# A nanobody against a DUF6922 domain-containing protein

The target, a DUF6922 domain-containing protein from the Microgenomates group: MIPKRLQGVLWSKRVSKLDKKRDAAYIVHQVLAHGGWQDLGWLIRTYGLGRIKRVFLDNPFRGYRPEKLNFAARILLGLKGFDEGKYGQTQLGRSR

The starting nanobody: EVQLVESGGGLVQAGGSLRLSCVASGIILRLGFVAWYRQPPGNERDWVATIHRDYTIYADSVKGRFTVSRDNAKNTLYLQMNSLEPEDTATYYCWDIMLDIWGQGTLVTVSS

This is the structural model for those sequences.
Amino acid sequence: MIPKRLQGVLWSKRVSKLDKKRDAAYIVHQVLAHGGWQDLGWLIRTYGLGRIKRVFLDNPFRGYRPEKLNFAARILLGLKGFDEGKYGQTQLGRSR
Amino acid sequence: EVQLVESGGGLVQAGGSLRLSCVASGIILRLGFVAWYRQPPGNERDWVATIHRDYTIYADSVKGRFTVSRDNAKNTLYLQMNSLEPEDTATYYCWDIMLDIWGQGTLVTVSS
Repeated sequence: MIPKRLQGVLWSKRVSKLDKKRDAAYIVHQVLAHGGWQDLGWLIRTYGLGRIKRVFLDNPFRGYRPEKLNFAARILLGLKGFDEGKYGQTQLGRSR
Repeated sequence: EVQLVESGGGLVQAGGSLRLSCVASGIILRLGFVAWYRQPPGNERDWVATIHRDYTIYADSVKGRFTVSRDNAKNTLYLQMNSLEPEDTATYYCWDIMLDIWGQGTLVTVSS
């Protein structure tokens, strides 16, 4: 069950219509990019760091601000190298 | 059984210093994902700082004044609070983010 409080982070679809398995890529990226500490705690308890890492790497997402990407990839997930260009915002916009 | 117990709160004058402790049992804090929060009287809990392994991050309002450290032998997390201001008055909590477990809190009162 996805907590109702996550609706502010998971804004593209009602939380009641999301499925943790089917929508894992969306949920993982939205929480990593925009969630607070409580949301991040929920994410880790729900998926485990291993699955979050696999989802993160297998499903590139261009919604990260640089500081959020660095925290998520390097600090939380322990990634030493990855294609940052697939995750960072485009050259034309910093927050897209 | 996992428990977090805060201590070290008390009354201190503005400009003073205080060190809070969070003692853990049933978990290993070195491997933990732990935060300090505070709840000012009549207000919501506010994030203060987070530690994950050797990574530490602070709220802007306390950056430069507060420091988190850990004593692995005692399984204890510390919050060193310097240059205290009346706005720092709150009940301070430690919180294991991974387990969603809160301590009971310790009251800090900063007088003018």

The site lay on the target's helices, where Trp37, Leu40, Ile44, Phe71, Ile75 and Leu76 offered a largely hydrophobic surface, accompanied by Gln38 and Arg45. The nanobody met it with all three complementarity-determining regions (CDRs) and its framework residue Trp47. All structures and binding changes described here were computed, not observed.

Residues are numbered sequentially along each chain, not by an antibody scheme. Every mutation was made in the binder and compared with the parent sequence, the best design up to that point.

## 1. Thr50Pro and Tyr55Phe

In CDR2, Thr50 lay against target Trp37, and Tyr55 against target Phe71 and Ile75. In the double variant, the predicted interaction was weakened, and the parent sequence was kept. No reliable binding arrangement emerged. Proline may have distorted the backbone, but its effect could not be separated from the loss of the tyrosine hydroxyl.

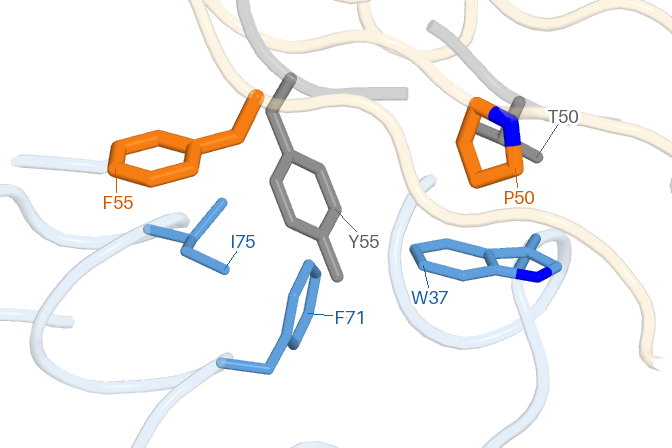
Tyr55Phe and Thr50Pro near target Trp37, Phe71 and Ile75, with old side chains in gray, new ones in orange and target residues in blue. In every panel, a dashed line is a polar contact in that particular model; only those that persist from model to model count as bonds in the text.

## 2. Leu99Phe

Leu99, in CDR3, had no persistent contact with the target. In our computational screen, Leu99Phe was predicted to weaken binding, and it was discarded. The variant could not be placed on the target with confidence, a result that the contacts did not explain.

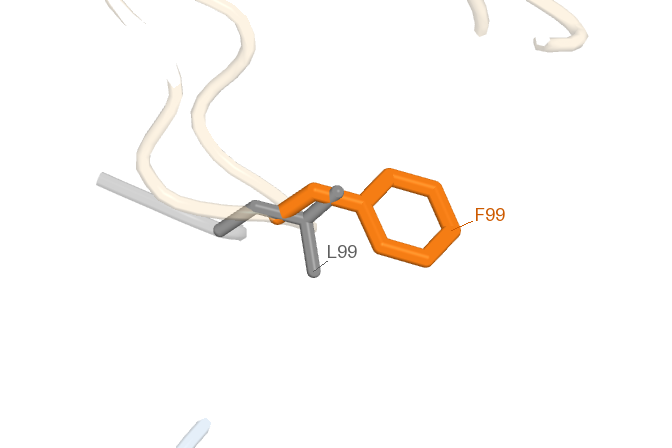
Leu99Phe laid onto the parent's pose, with no target residue close enough to be drawn.

## 3. Ile57Phe and Leu99Thr

Ile57, in CDR2, touched only target Trp37, while Leu99 made no lasting contact. After these mutations, the binder was expected to bind much more tightly, and the variant became the parent sequence.

Phe57 reached target Phe71 and Ile75 as well as Trp37, whereas Thr99 merely grazed target Arg45. A broad ring bridging these hydrophobic side chains offered a plausible explanation, although neither mutation was tested alone.

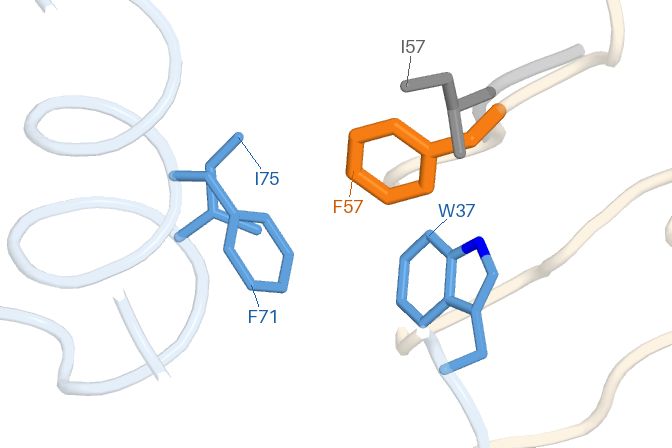
Ile57Phe with target Trp37, Phe71 and Ile75.

## 4. Phe33Ser and Phe57Trp

Phe33, in CDR1, contacted target Trp37, Leu40, Ile44 and Leu76, and Phe57 spanned target Trp37, Phe71 and Ile75. In this variant, the modelled interaction was weakened, so neither mutation was kept.

Trp57 retained the same partners, and binder Ile97 gained contact with target Trp37, but Ser33 no longer engaged the target. The lost hydrophobic packing at position 33 was the likelier cause.

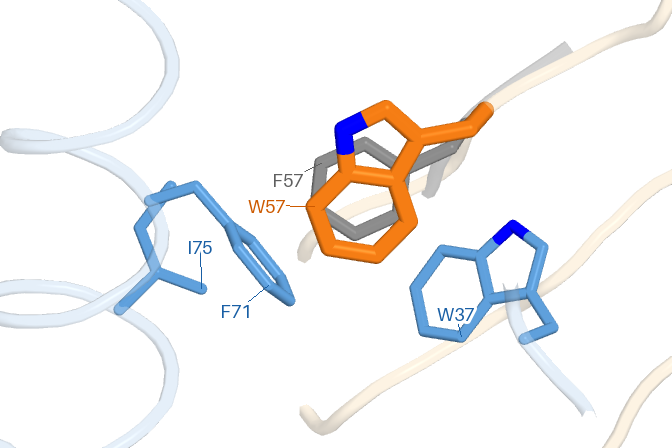
Phe57Trp with target Trp37, Phe71 and Ile75.

## 5. Ile97Leu

In the parent sequence, Ile97 of CDR3 contributed only a backbone hydrogen bond to target Arg45. Ile97Leu was predicted to strengthen binding and was carried forward.

Leu97 kept that bond and also nestled against target Trp37, Leu40 and Gly41. Binder Phe33 exchanged target Ile44 for Phe71, and binder Tyr37 met target Gln38. Leucine branches farther from the backbone than isoleucine, which probably let it fit the space beside the target's glycine.

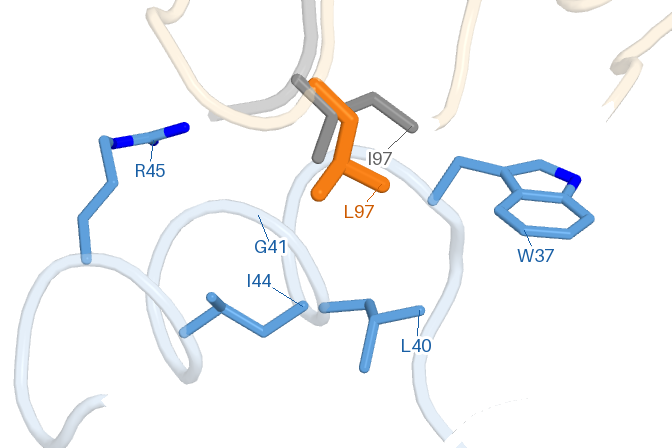
Ile97Leu with target Trp37, Leu40, Gly41, Ile44 and Arg45.

## 6. Asp100Trp

Asp100, in CDR3, rested against target Arg45 and formed a salt bridge with it. After Asp100Trp, the binder was expected to bind much more loosely, and the parent sequence stood. The variant had no dependable pose. Losing the charge pair while adding a bulky ring probably accounted for the decline.

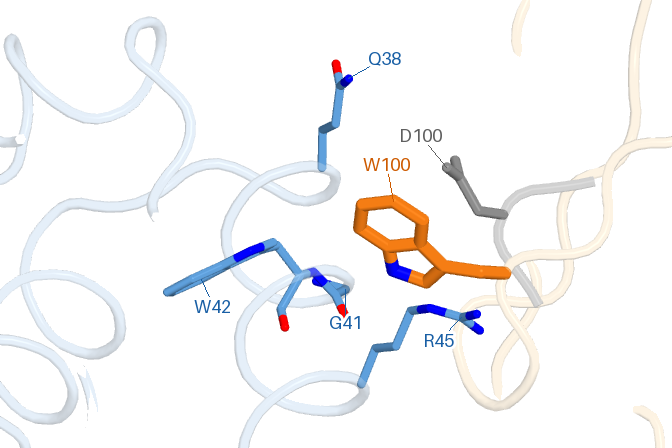
Asp100Trp with target Gln38, Gly41, Trp42 and Arg45.

## 7. Phe33Asp, Thr50Asn, Tyr55Leu and Asp100Leu

Phe33 touched target Trp37, Phe71 and Leu76, and Thr50 both contacted and hydrogen-bonded to that tryptophan. Tyr55 leaned on target Ile75, while Asp100 paired with target Arg45. With all four replaced, the predicted interaction was greatly weakened, and the variant was dropped.

No convincing complex was obtained. Adding a charge at the hydrophobic surface and removing the salt bridge were both plausible causes, but neither was isolated here.

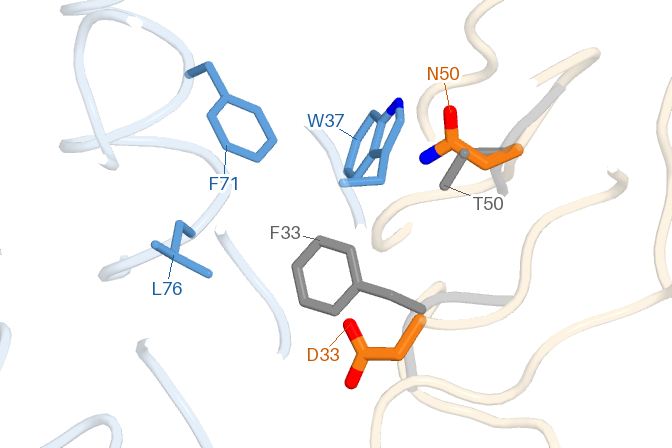
Phe33Asp and Thr50Asn laid onto the parent's pose, with target Trp37, Phe71 and Leu76.

## 8. Tyr55Ala

The ring of Tyr55 lay against target Ile75. The screen predicted that Tyr55Ala would weaken binding, so tyrosine was retained. Ala55 only brushed the isoleucine, suggesting that a methyl group covered too little of it.

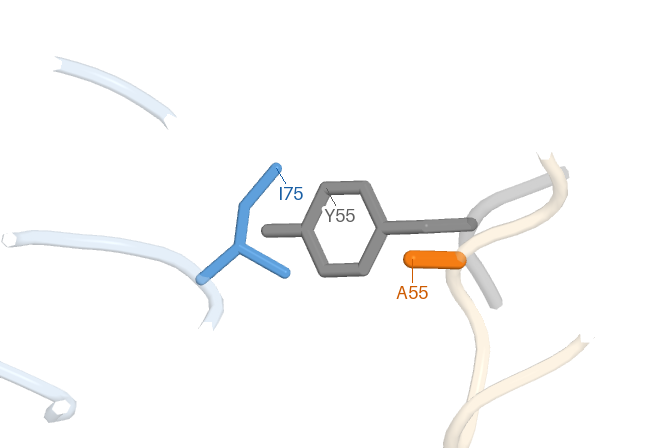
Tyr55Ala with target Ile75.

## 9. Tyr55Arg

This mutation again replaced the tyrosine that touched target Ile75. After Tyr55Arg, the binder was expected to bind more loosely, and the parent sequence was unchanged. Arg55 still reached the isoleucine, so contact alone was evidently insufficient. A flexible, charged chain was probably a poorer partner for it than an aromatic ring.

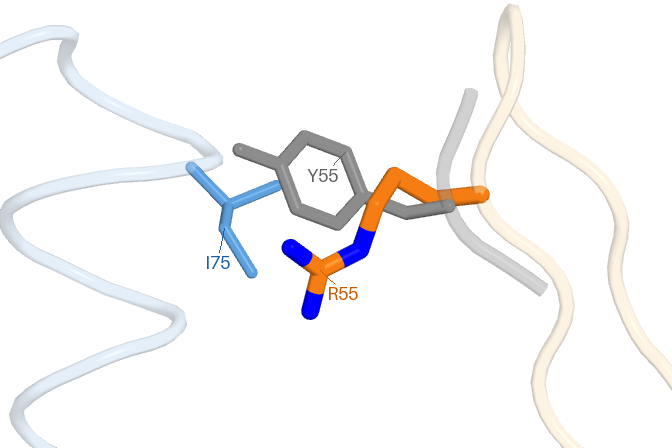
Tyr55Arg with target Ile75.

## 10. Thr50Ile and Arg53Ile

Thr50 sat against target Trp37 and hydrogen-bonded to it, while Arg53, also in CDR2, skimmed target Ile75. In this variant, the computed interaction was greatly weakened, and both mutations were discarded.

Ile50 touched the tryptophan without the hydrogen bond, and Ile53 made no lasting contact. Binder Phe33 also lost target Phe71, and binder Leu97 lost target Leu40. The threonine hydroxyl may have helped align the interface, although the change at position 53 could have contributed.

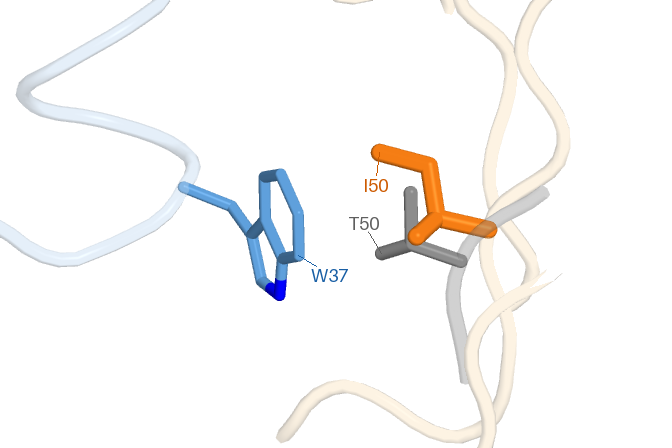
Thr50Ile with target Trp37.

## 11. Tyr55Arg, Phe57Met, Leu97Lys and Asp100Glu

Tyr55 touched target Ile75, and Phe57 touched target Trp37 and Phe71. Leu97 met target Trp37, Leu40 and Gly41, and both its backbone and the Asp100 side chain engaged target Arg45. Together, the mutations were predicted to weaken binding sharply, and none was adopted.

The variant's placement was uncertain. Tyr55Arg had already been unfavorable alone, and Lys97 probably added a penalty by bringing charge to a hydrophobic spot near the target's arginine.

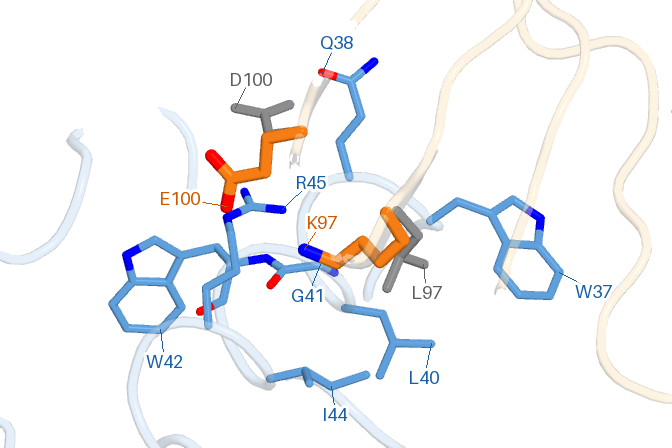
Leu97Lys and Asp100Glu laid onto the parent's pose, with target residues including Trp37, Leu40, Gly41 and Arg45.

## 12. Ile28Gly, His52Tyr, Asp54Glu and Met98Leu

Ile28 in CDR1 and Asp54 in CDR2 had no regular target partners. His52, in CDR2, grazed target Ile75, and Met98, in CDR3, lay on target Ile44. After these mutations, the binder was expected to bind more tightly, and the variant became the parent sequence.

Tyr52 settled against target Ile75 and Leu76 and hydrogen-bonded to the Leu76 backbone. Gly28 and Glu54 remained unengaged, and Leu98 only brushed target Ile44 and Arg45. Binder Phe33 regained target Leu40 and Ile44 but gave up Phe71, while binder Leu97 lost target Leu40. Tyrosine's combination of packing and hydrogen bonding was the most plausible source of the gain, though it was not isolated.

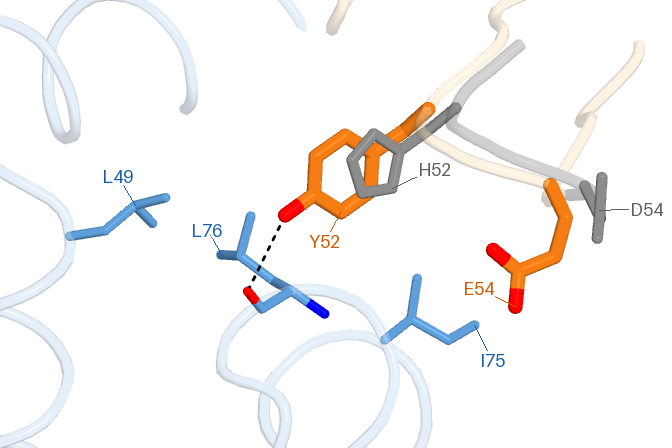
His52Tyr and Asp54Glu with target Leu49, Ile75 and Leu76.

## 13. Tyr52Arg and Tyr55Pro

Both tyrosines touched target Ile75, and Tyr52 also contacted target Leu76 and bonded to its backbone. In the double variant, the predicted interaction was greatly weakened, so both tyrosines stayed. No trustworthy pose was found. Removing both rings probably uncovered this hydrophobic patch, and proline may also have bent the loop.

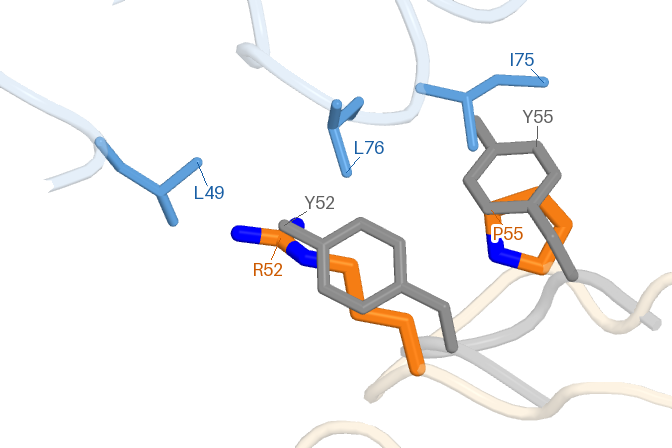
Tyr52Arg and Tyr55Pro with target Leu49, Ile75 and Leu76.

## 14. Phe33Asp, Thr50Val, Tyr52Met and Leu97Gly

Phe33, Thr50 and Leu97 all bordered target Trp37, while Tyr52 lay on target Ile75 and Leu76. The last three also hydrogen-bonded to the target. In our screen, the combination was predicted to weaken binding greatly, and it was set aside.

The binder adopted a different pose. Asp33 formed a salt bridge with target Arg45, and Met52 moved onto target Trp37, Leu40, Gly41 and Ile44. Val50 still touched target Trp37, and the Gly97 backbone bonded to target Gln38. These contacts apparently could not replace the original packing.

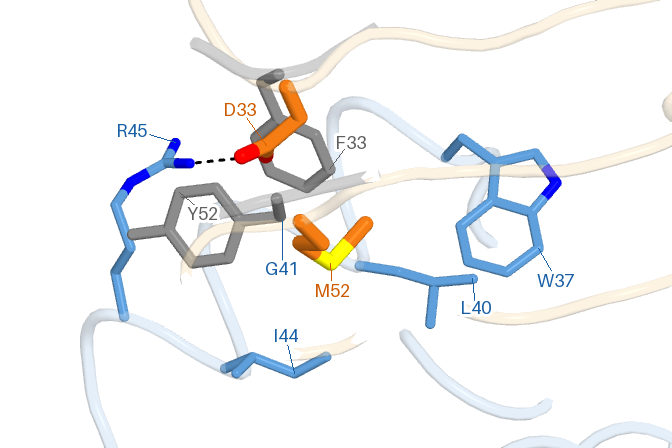
Tyr52Met and Phe33Asp with target Trp37, Leu40, Gly41, Ile44 and Arg45, the parent binder laid onto the new pose.

## 15. Phe33Glu

Phe33 sat among target Trp37, Leu40, Ile44 and Leu76. After Phe33Glu, the binder was expected to bind far more loosely, and phenylalanine was retained.

Glu33 found no stable partner, the pose shifted, and binder Tyr52 lost target Ile75. This single mutation suggested that the hydrophobic cluster needed a nonpolar occupant, consistent with the variants containing serine or aspartate there.

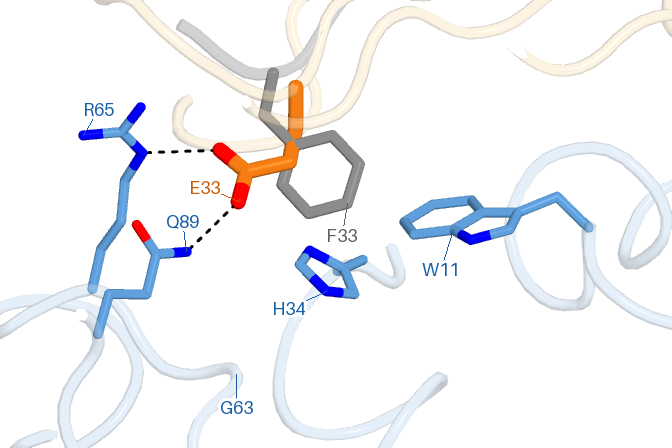
Phe33Glu with target Trp11, His34, Gly63, Arg65 and Gln89, the parent binder laid onto the new pose.

## 16. Tyr52Leu, Tyr55Trp, Phe57Gln and Trp95Ile

Tyr52, Tyr55 and Phe57 together covered target Trp37, Phe71, Ile75 and Leu76, while Trp95 of CDR3 touched target Trp37 and Gln38. In this variant, the modelled interaction was weakened, and the parent sequence was kept.

Leu52 and Trp55 both reached target Phe71 and Ile75, with Leu52 also on Leu76 and Trp55 on Trp37. Binder Arg53 replaced Tyr52 in bonding to the target's Leu76 backbone. However, Gln57 only grazed target Trp37, and Ile95 kept only target Gln38. Binder Phe33 and Leu97 each lost a partner, although Leu97 gained target Gln38, and the Asp100 salt bridge disappeared. The new packing seemingly offset only part of these losses.

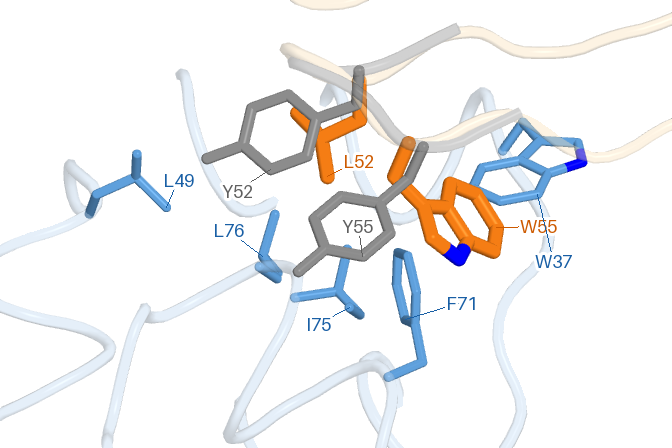
Tyr52Leu and Tyr55Trp with target Trp37, Leu49, Phe71, Ile75 and Leu76.

## 17. Tyr52Phe and Thr99Ile

Tyr52 lay against target Ile75 and Leu76 and bonded to the latter's backbone, while Thr99 brushed target Arg45. The pair of mutations was predicted to weaken binding substantially and was not kept.

Phe52 preserved the packing without the hydrogen bond, and Ile99 still only brushed the arginine. Binder Phe33, Trp95 and Leu97 lost target Leu76, Trp37 and Gly41, respectively. The tyrosine hydroxyl may have steadied the wider interface, but an effect of Ile99 could not be excluded.

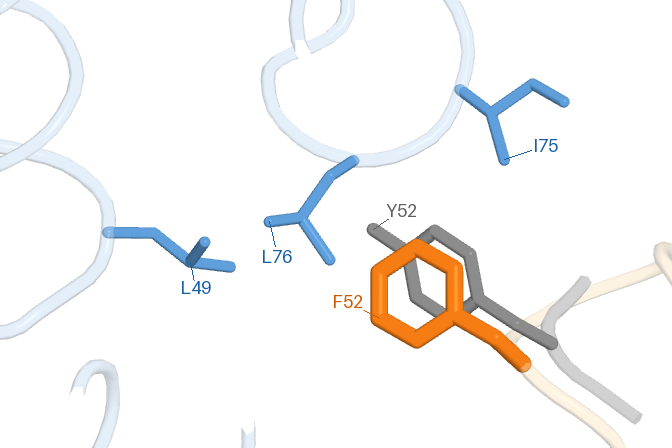
Tyr52Phe with target Leu49, Ile75 and Leu76.

## 18. Thr50Leu and Leu98Arg

Thr50 touched and hydrogen-bonded to target Trp37, and Leu98 lay lightly against target Ile44 and Arg45. After these mutations, the binder was expected to bind much more loosely, and the parent sequence remained.

Leu50 kept the contact but not the hydrogen bond, Arg98 grazed only target Arg45, and binder Tyr52 no longer packed against target Leu76. Both the missing hydroxyl and repulsion between the arginines could have contributed.

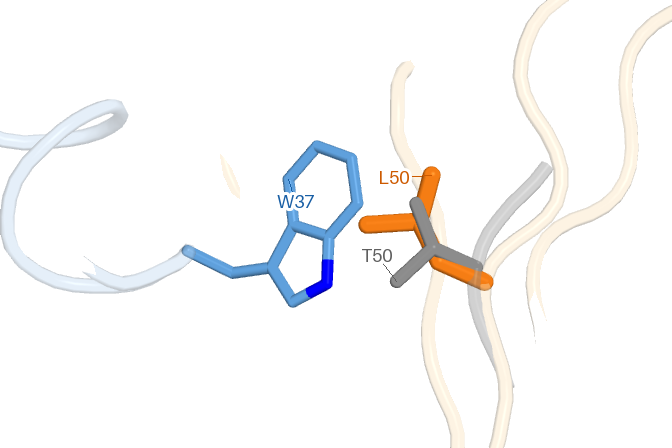
Thr50Leu with target Trp37.

## The resulting design

The best design was that of trial 12, which carried Ile28Gly, His52Tyr, Asp54Glu, Ile57Phe, Ile97Leu, Met98Leu and Leu99Thr. It was predicted to bind far better than the starting nanobody, through a confidently modelled interface.

Its sequence: EVQLVESGGGLVQAGGSLRLSCVASGIGLRLGFVAWYRQPPGNERDWVATIYREYTFYADSVKGRFTVSRDNAKNTLYLQMNSLEPEDTATYYCWDLLTDIWGQGTLVTVSS

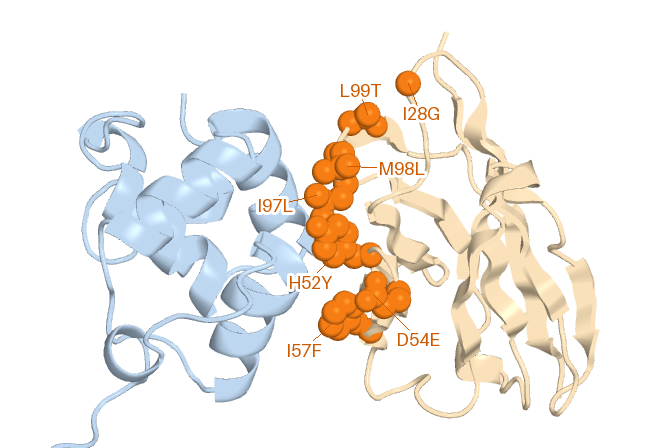
The final complex, with the target in pale blue, the binder in pale orange and side chains differing from the start as orange spheres.

## What the target wanted from a binder

The predictions favored nonpolar side chains gathered around target Trp37. Binder Phe33 joined that residue to the target's Leu40, Ile44 and Leu76, and binder Phe57 joined it to Phe71 and Ile75. Binder Trp47, Trp95 and Leu97 completed the enclosure, with leucine preferred to isoleucine at position 97. At target Ile75, binder Tyr55 was preferred to alanine or arginine.

The favored design also made well-placed polar contacts. Binder Thr50 hydrogen-bonded to target Trp37, while binder Tyr52 and Arg53 bonded to the backbones of target Leu76 and Ile75, respectively. Target Arg45 was held by the binder's Leu97 backbone and Asp100 carboxylate.

The predictions argued against charge at binder position 33, phenylalanine at 99 in place of leucine, and tryptophan in place of the acid at 100. Every variant lacking the hydroxyl of Thr50 or Tyr52 from its parent also fared worse, although always alongside other mutations. Overall, they favored adding hydrophobic coverage while keeping these polar contacts intact.